The target is a bacterial ester cyclase, with the sequence: MAAQDHVHIVREVFAAWNAHDAEGFLKRLDTKTVWESDVFPAPFAGHEGARQFFKLYVAAFPDLHLDIEQILAAGDSHVLVRWRSTGTHLGPLGAAPATGRKAINHGCTVAEVRQGRVTHAWVYFDNAHMLRQLGLLPAA

The starting design was a 67-residue minibinder, with the sequence: SESDEKYIKELEESAAKYFKIAEDILEKSKDEKDPEKREEARQKAQHARFLALTALKEAEKARRRMQ

Here is the predicted structure of the unmutated complex.
């Protein structure tokens, strides 16, 4: 699969996030996909894990929107995305009740794509910066 | 400084609060028979622990800036 096809797959993943469409998101993922971030001690494995990760943020931010700032094919199997998210904390974020506050964050996702499906994603963002905007951590 | 020490203490108090929230969720879910509800509680407790760990990482960063 050509590098531009991998970029297209990953763009479709972001489109599913922006549509808040969990099934559309899962369609683009290998059944053994792994989604992880440094803010969690364990990765989210398979479609069930990926659904949990997706649901956590879409439930918390019903107006979640991700802008792709830069998207690049890397090597034969990876795509790098620099993104900006906006959302209003109107639902629970896991154990944290809704605060009504807005958050704007920047992050990076590295996605591995094989046979037209995402097999691994590493999601990086400043969780403390998000939580401070929401009033869930003290500010300096 | 005194202001930096206060900030670090507030972060550690936030971490303790979130760890306790995680423990309380797991305790309340001990006898939950619905496997879907039990898994939801586990995920919420895990997220509360992630909030606590985030606060502790921020406290560590603040301590490094004081050195």
């Amino acid at each position: 699969m050509a590098a531009q096809d991998h970029v297209h797959i990953v763009r479709e993943v972001f489109a599913a996030w922006n549509a808040h469409d969990a099934e559309g998101f899962l369609k683009r993922l290998d059944t053994k996909t792994v989604w992880e971030s440094d803010v969690f001690p364990a990765p989210f494995a398979g479609h069930e894990g990926a659904r949990q990760f997706f649901k956590l943020y879409v439930a918390a931010f019903p107006d979640l929107h991700l802008d792709i700032e830069q998207i690049l094919a890397a090597g034969d199997s990876h795509v790098l995305v620099r993104w900006r998210s906006t959302g209003t904390h109107l639902g629970p974020l896991g154990a944290a009740p809704a605060t009504g506050r807005k958050a704007i964050n920047h992050g990076c996702t590295v996605a591995e794509v094989r046979q037209g499906r995402v097999t691994h994603a590493w999601v990086y963002f400043d969780n403390a910066h998000m939580l401070r905007q929401l009033g869930l951590l003290p500010a300096a | 400084s005194e202001s930096d020490e206060k900030y670090i203490k507030e972060l550690e108090e936030s971490a303790a609060k979130y760890f306790k929230i995680a423990e309380d969720i797991l305790e309340k879910s001990k006898d939950e028979k619905d496997p879907e509800k039990r898994e939801e509680a586990r995920q919420k407790a895990q997220h509360a622990r992630f909030l606590a760990l985030t606060a502790l990482k921020e406290a560590e960063k603040a301590r490094r800036r004081m050195q």

All structures and binding outcomes described here were computed predictions, not measurements.

Trial 1 made the replacements A48I and A55K in helix 2 of the binder, where A48 had grazed target A95 and A55 had grazed target L137. Compared with the parent, meaning the best design so far, the variant showed a large loss of predicted affinity. It could not be placed reliably on the target. The longer side chains may have lacked room, though either could have been responsible.

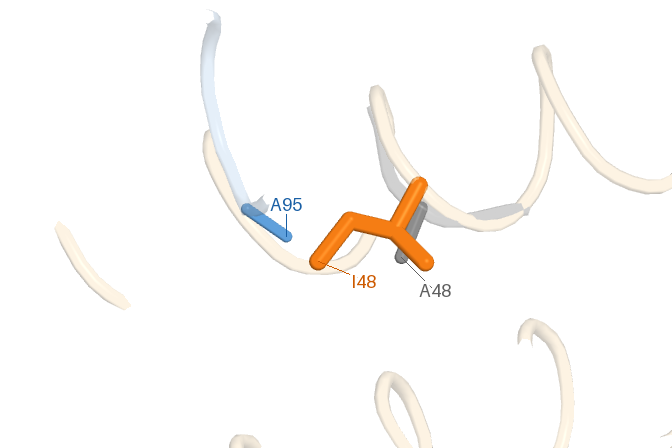
A48I is overlaid on the parent's pose near target A95, with the old side chain gray, the new one orange and the target blue. Each close-up shows one of several predicted models, with close polar atoms joined by dashes; some don't hold up in repeat predictions, and the text doesn't count them.

Trial 2 introduced Y7K in helix 1. The tyrosine had hydrogen-bonded to target R132 and rested against target A139 and A140. With this replacement, binding was expected to weaken sharply. No dependable binding arrangement emerged. Lysine probably cost the ring's packing while also bringing a positive charge close to the target's arginine.

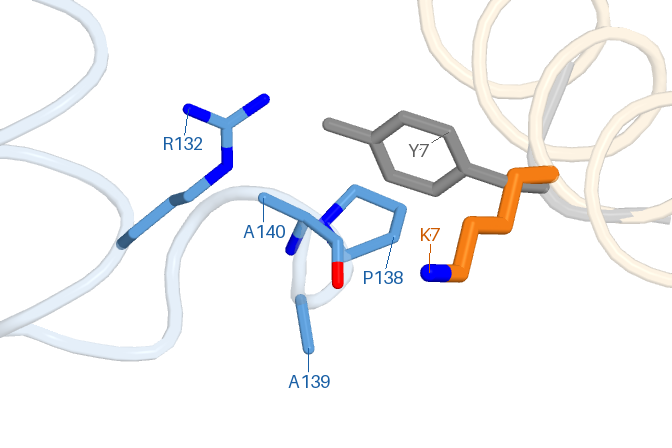
Y7K is shown with target R132, P138, A139 and A140.

Trial 3 tested E10I, at a helix 1 glutamate that lay against target P138. Carrying it, the binder was severely impaired in modelled binding, and its position on the target became uncertain. The old contact does not explain this, although isoleucine branches at its beta carbon and may have suited the helix less well than glutamate.

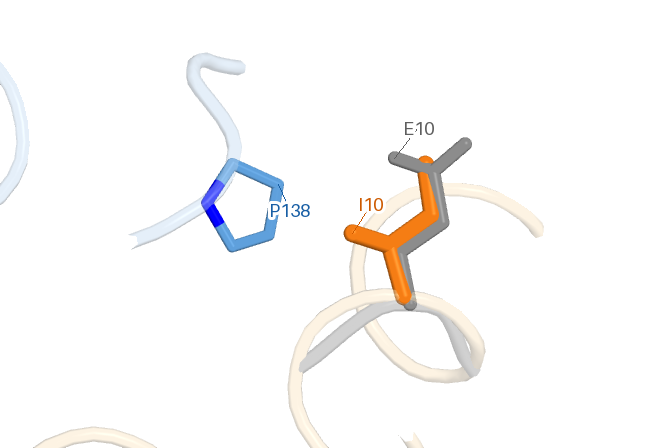
E10I is overlaid on the parent's pose beside target P138.

Trial 4 made L11I at the neighboring binder position, whose leucine also touched target P138. Relative to the parent, predicted affinity fell steeply, and the complex had no well-defined geometry. Because leucine and isoleucine are isomers, the result suggests that side-chain shape mattered here and that hydrophobicity alone was insufficient.

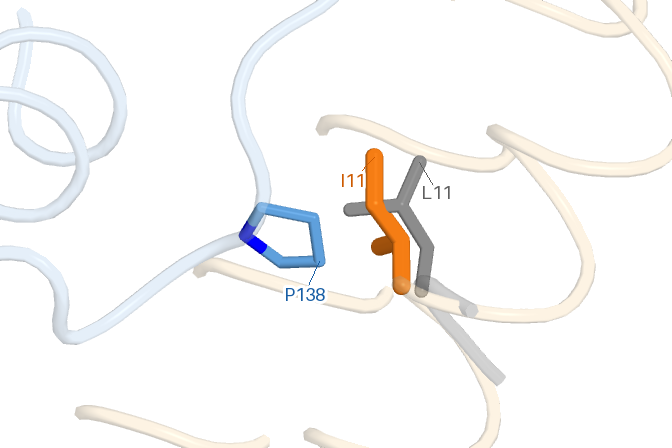
L11I is shown with target P138.

Trial 5 combined Q43E and A48P in helix 2. Q43 had leaned on target Q52, and A48 had lightly touched target A95. When both were applied, the predicted association became much weaker, with no trustworthy placement. Proline lacks the backbone amide hydrogen that a helix uses, making it the likelier cause, but the new charge was not tested separately.

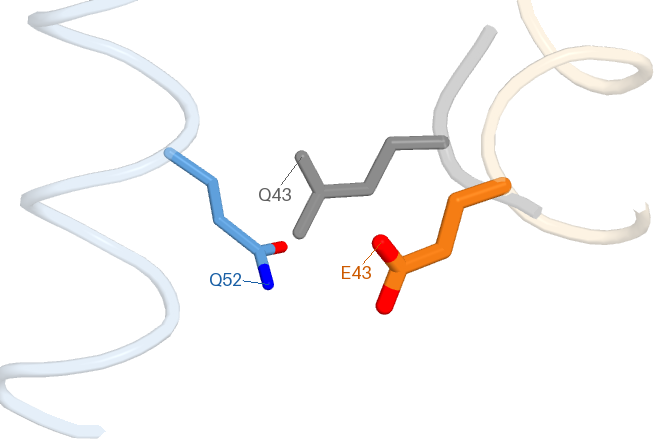
Q43E is shown with target Q52.

Trial 6 paired Y7F with F50R. Y7 had hydrogen-bonded to target R132, while F50, in helix 2, had covered target V39 and F40. With this pair, the binder was predicted to bind far less well than the parent. Its new contacts could not be assigned. Removing the tyrosine hydroxyl and putting a charge against a nonpolar patch were both plausible causes.

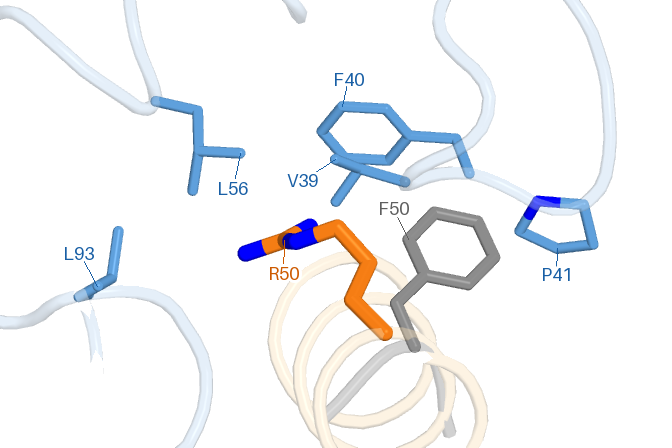
F50R is shown with target V39, F40, P41, L56 and L93.

Trial 7 made Y7E, F50D and T54F. Y7 had engaged target R132, A139 and A140, and F50 target V39 and F40. T54, in helix 2, had hydrogen-bonded to target N127 and nestled against target A128 and L131. The variant showed a large drop in computed affinity and found no convincing position. Two rings had become acids and a small polar residue had become bulky, any of which might have disrupted the fit.

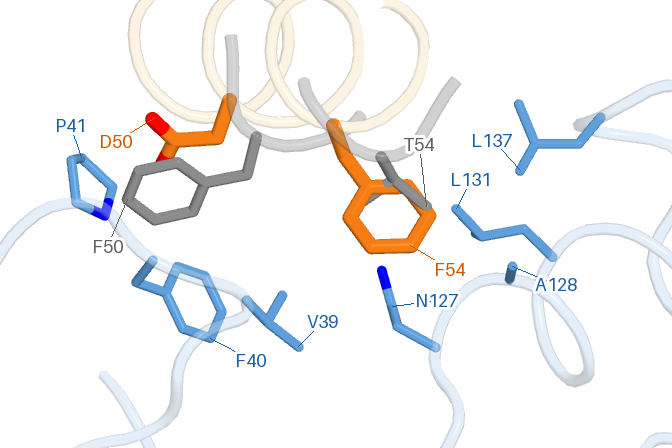
T54F and F50D are shown with target V39, F40, N127, A128 and L131.

Trial 8 combined S1D, S14M and T54F. The binder's terminal S1 had no lasting target contact, S14 in helix 1 brushed target L137 and P138, and T54 hydrogen-bonded to target N127. With these replacements, contact with the target was expected to weaken greatly. The complex could not be modelled reliably. T54F, shared with the previous trial, was a reasonable suspect, though methionine might also have crowded the interface.

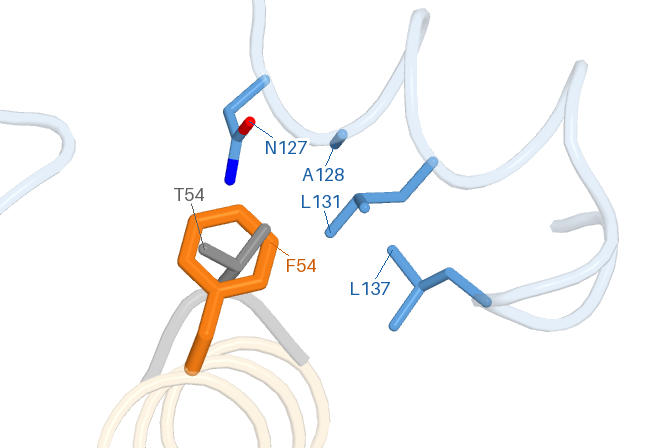
T54F is shown with target N127, A128, L131 and L137.

Trial 9 introduced S14A, Q43R and L51F. S14 had skimmed target L137 and P138, Q43 had met target Q52, and L51 in helix 2 had pressed on target L131. Carrying all three, the binder was improved in predicted binding and became the parent. F51 kept target L131 and also reached target L93, whereas A14 and R43 touched the old partners only lightly. Elsewhere, binder Q46 gained target P41, and binder H47 gained target F40 but lost its hydrogen bond to the backbone of target L93. The larger ring may have filled a hydrophobic space better, although its contribution was not isolated.

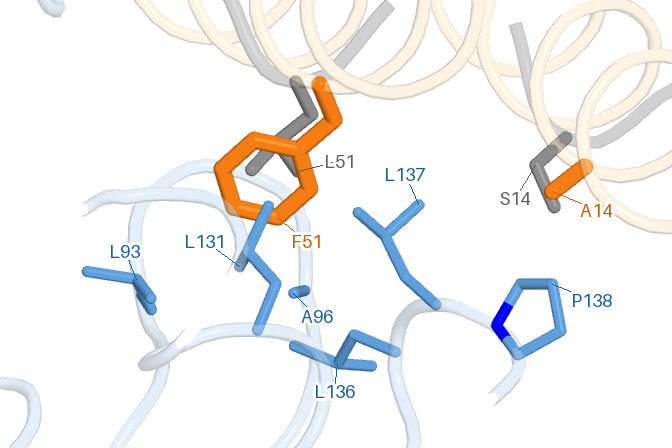
L51F and S14A are shown with target L93, A96, L131, L136, L137 and P138.

Trial 10 made I21L in helix 1, where the isoleucine had only just reached target A95. In comparison to the parent, the variant showed a gain in predicted affinity, and it was carried forward. L21 settled more fully against target A95. Moving the branch point outward along the side chain probably brought nonpolar surface closer to this target loop.

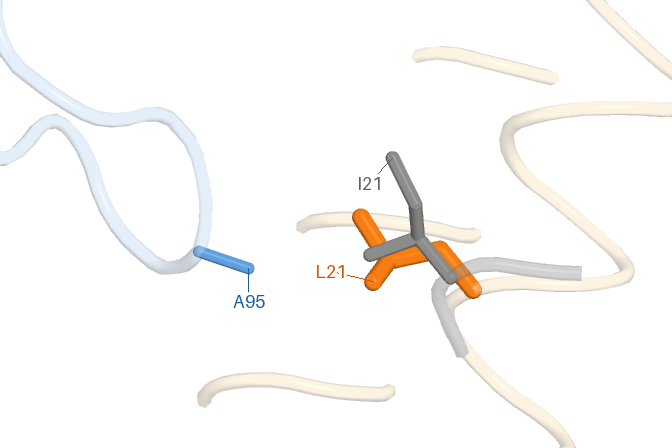
I21L is shown with target A95.

Trial 11 combined Y18L with the reversion R43Q. Y18, in helix 1, had hydrogen-bonded to the backbone of target L136, and in this parent R43 both touched and hydrogen-bonded to target Q52. When the pair was applied, modelled binding weakened drastically, leaving no reliable arrangement. Both new side chains were shorter and may have fallen short of the old interactions, but their effects could not be separated.

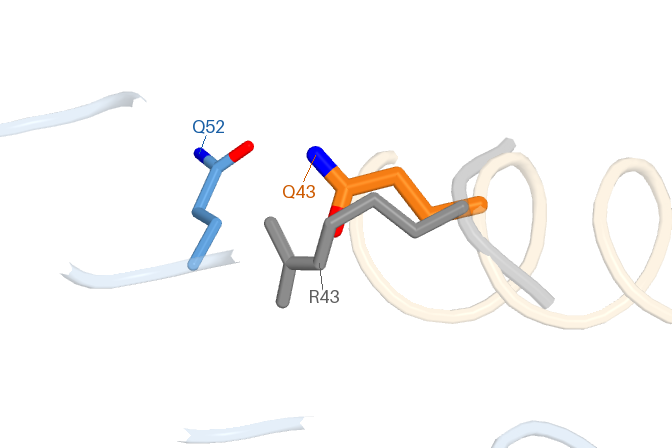
R43Q is shown with target Q52.

Trial 12 made H47W and L53G in helix 2. H47 had lain against target F40 and L56, while L53 had no consistent partner on the target. With both, the binder surpassed the parent in computed binding and replaced it. W47 retained the histidine's partners and added target P41, Y57, L93 and G94, while G53 stayed out of contact. Binder K44 gained target A95, and binder R43 lost its packing against target Q52. The broad indole ring plausibly helped by covering more nonpolar surface, though the glycine may have contributed indirectly.

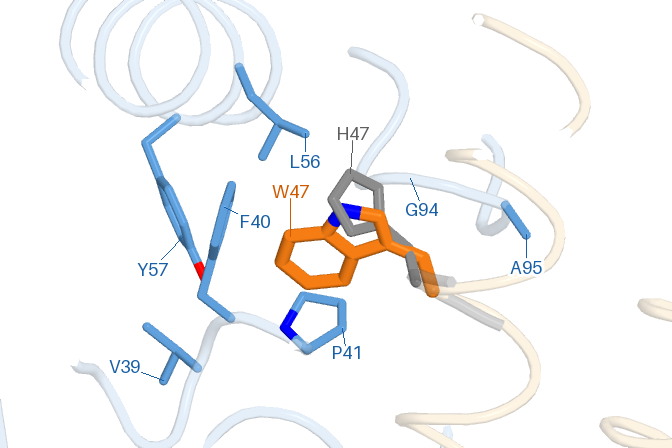
H47W is shown with target F40, P41, L56, Y57 and G94.

Trial 13 paired Y18F with F50A. Y18 had hydrogen-bonded to the backbone of target L136, and F50 had spread across target D38, V39, F40, P41 and N127. The variant showed higher predicted affinity than the parent, and both replacements were kept. F18 only brushed target L136 and L137, and A50 touched target P41. Binder L21, W47 and T54 picked up packing against target A95, F44 and N127, respectively, while W47 lost target Y57 and L93, and binder F51 lost target A96. These contacts do not clearly explain the gain, though removing bulk may have let the helices settle differently.

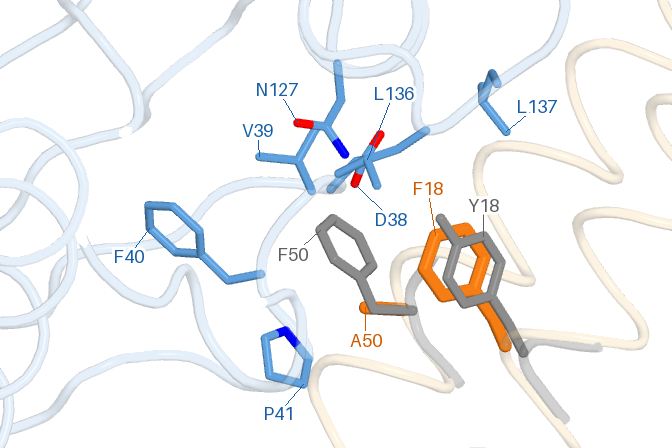
F50A and Y18F are shown with target D38 through P41, N127, L136 and L137.

Trial 14 tested R43N and E58M in helix 2. R43 had rested on target Q52. E58 had touched target A128 and formed a salt bridge with target R132, while lying near the like charge of target D126. With these replacements, binding was expected to become far weaker. N43 scarcely reached target Q52, and M58 kept only target A128. Losing the salt bridge probably outweighed any relief of repulsion, although the shorter residue at binder position 43 may have added to the cost.

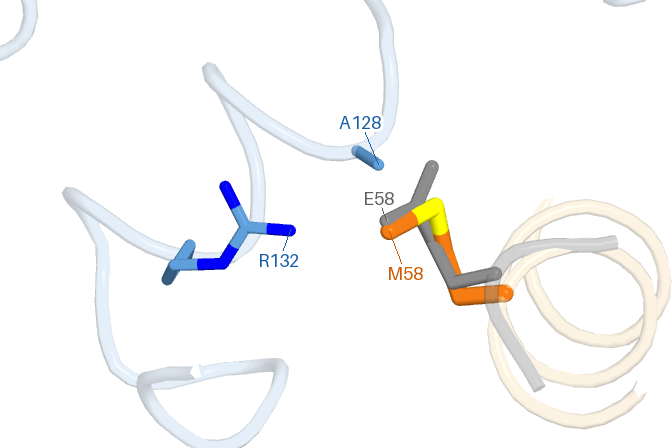
E58M is shown with target A128 and R132.

Trial 15 introduced S3K, I25T and W47T. In helix 1, S3 had no stable target contact and I25 grazed target A95, while W47 in helix 2 covered target F40, P41, F44, L56 and G94. Carrying these, the binder was improved in modelled binding and became the parent. K3 remained out of contact, T25 still grazed target A95, and T47 kept only target F40 and L56. Binder L21 gained target A96, and binder A50 gained target V39. The smaller residue may have let its neighbors approach more closely, but the contacts give no clear explanation.

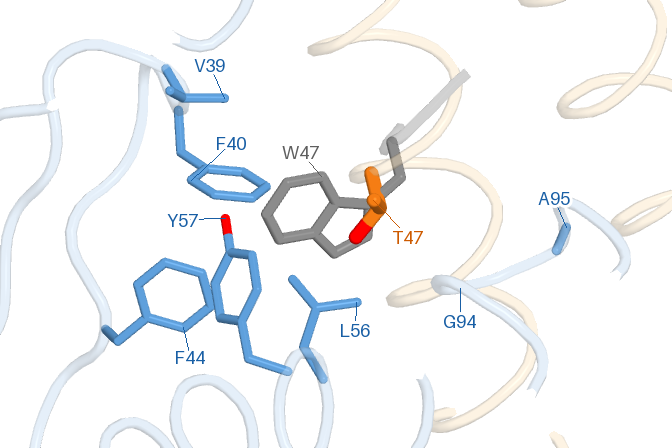
W47T is shown with target V39, F40, F44, L56 and G94.

Trial 16 made F18K, where the phenylalanine had sat against target L136. Compared with the parent, the variant showed a large loss of computed affinity. No credible placement was found. A charged side chain was probably a poor partner for the target's leucine, since burying a charge means stripping away its water.

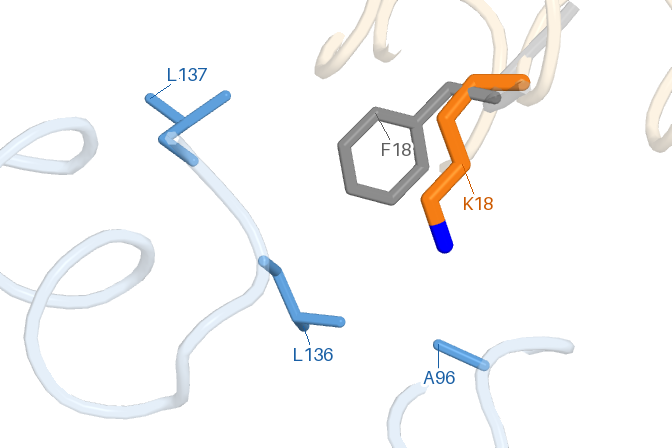
F18K is overlaid on the parent's pose with target A96, L136 and L137.

Trial 17 combined Y7I, K57N and E58D. Y7 had hydrogen-bonded to target R132 and lain along target P138 through A140. In helix 2, K57 had brushed target D38, and E58 had engaged target A128 and R132. When all three were applied, contact with the target was predicted to weaken. I7 and N57 made no persistent contacts, D58 kept the salt bridge but lost target A128, and binder F18 lost its packing against target L136. A looser hold on the target's C-terminal tail was a likely contributor.

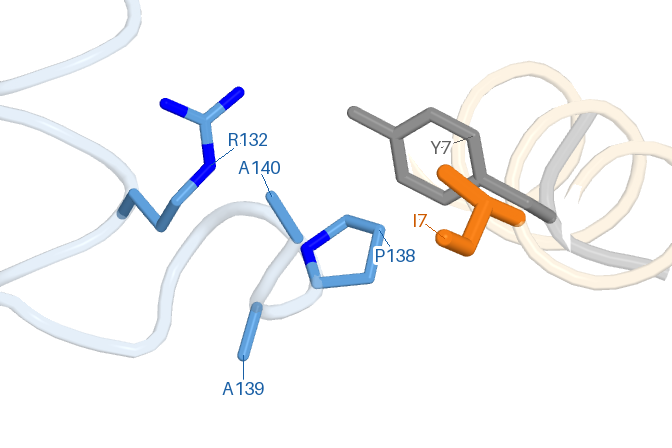
Y7I is shown with target R132, P138, A139 and A140.

Trial 18 made Y7Q, F51T and E58D. Y7 had held target R132 and the tail, F51 had contacted target V39, L93, N127 and L131, and E58 had met target A128 and R132. With this set, the binder was heavily impaired in predicted binding and could not be positioned with confidence. Since aspartate had preserved the salt bridge in trial 17, the loss of one or both aromatic rings seemed the likelier cause.

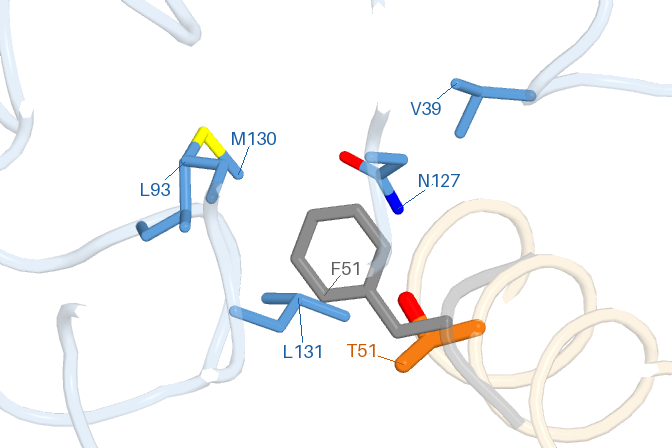
F51T is overlaid on the parent's pose with target V39, L93, N127, M130 and L131.

Trial 19 introduced Y7F, L11V and F18L along helix 1. Y7 had hydrogen-bonded to target R132, L11 had touched target P138, and F18 had touched target L136. Relative to the parent, the variant showed a steep fall in predicted affinity, and its binding geometry was unresolved. Each replacement looked conservative, but together they removed a hydroxyl and shrank two nonpolar side chains, probably loosening the fit along the target's tail.

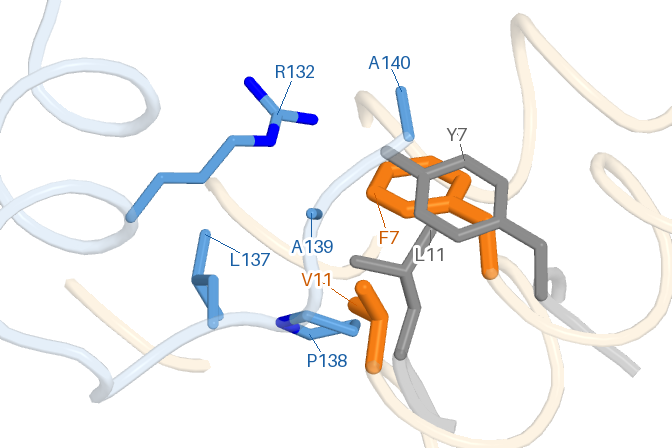
Y7F and L11V are overlaid on the parent's pose with target R132 and L137 through A140.

The best design overall came from trial 15. It carried S3K, S14A, Y18F, I21L, I25T, Q43R, H47T, F50A and L51F, and was predicted to bind far better than the starting design, with a confidently modelled interface. Its sequence was: SEKDEKYIKELEEAAAKFFKLAEDTLEKSKDEKDPEKREEARRKAQTARAFAGTALKEAEKARRRMQ

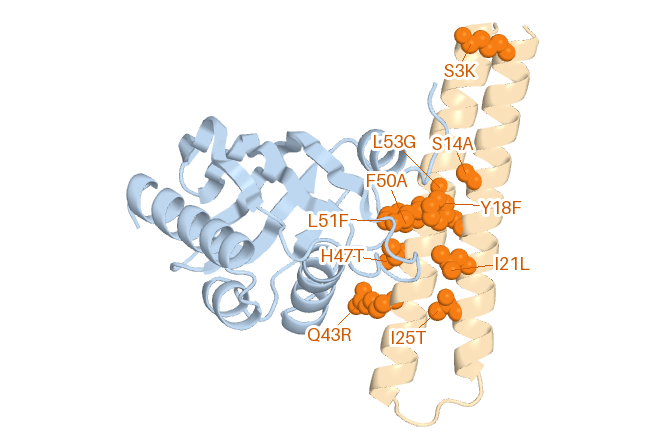
The final complex is shown with the target pale blue, the binder pale orange and the side chains that differ from the start as orange spheres.

Against this target, the predictions favor a binder whose first helix follows the C-terminal tail. They favor tyrosine at binder position 7, to hydrogen-bond to target R132 and cover target P138 through A140, with E10 and L11 against target P138. An aromatic ring suits position 18, beside target L136, and leucine suits position 21, beside target A95 and A96. Single replacements argue against lysine at binder positions 7 and 18, and against isoleucine at 10, 11 and 21.

On the second helix, where all the evidence came from combined replacements, the predictions favor F51 among target V39, L93 and L131, T54 hydrogen-bonded to target N127, and E58 paired with target R132. Binder R43 rests on target Q52, and binder K44 on target G94 and A95. Positions 47 and 50, facing the nonpolar patch around target F40, need not be large, since threonine and alanine served in the best design. The disfavored combinations suggest avoiding a charge at binder position 50, a small polar residue at 51, added bulk at 48, 54 or 55, proline within the helix, and loss of the acid at 58.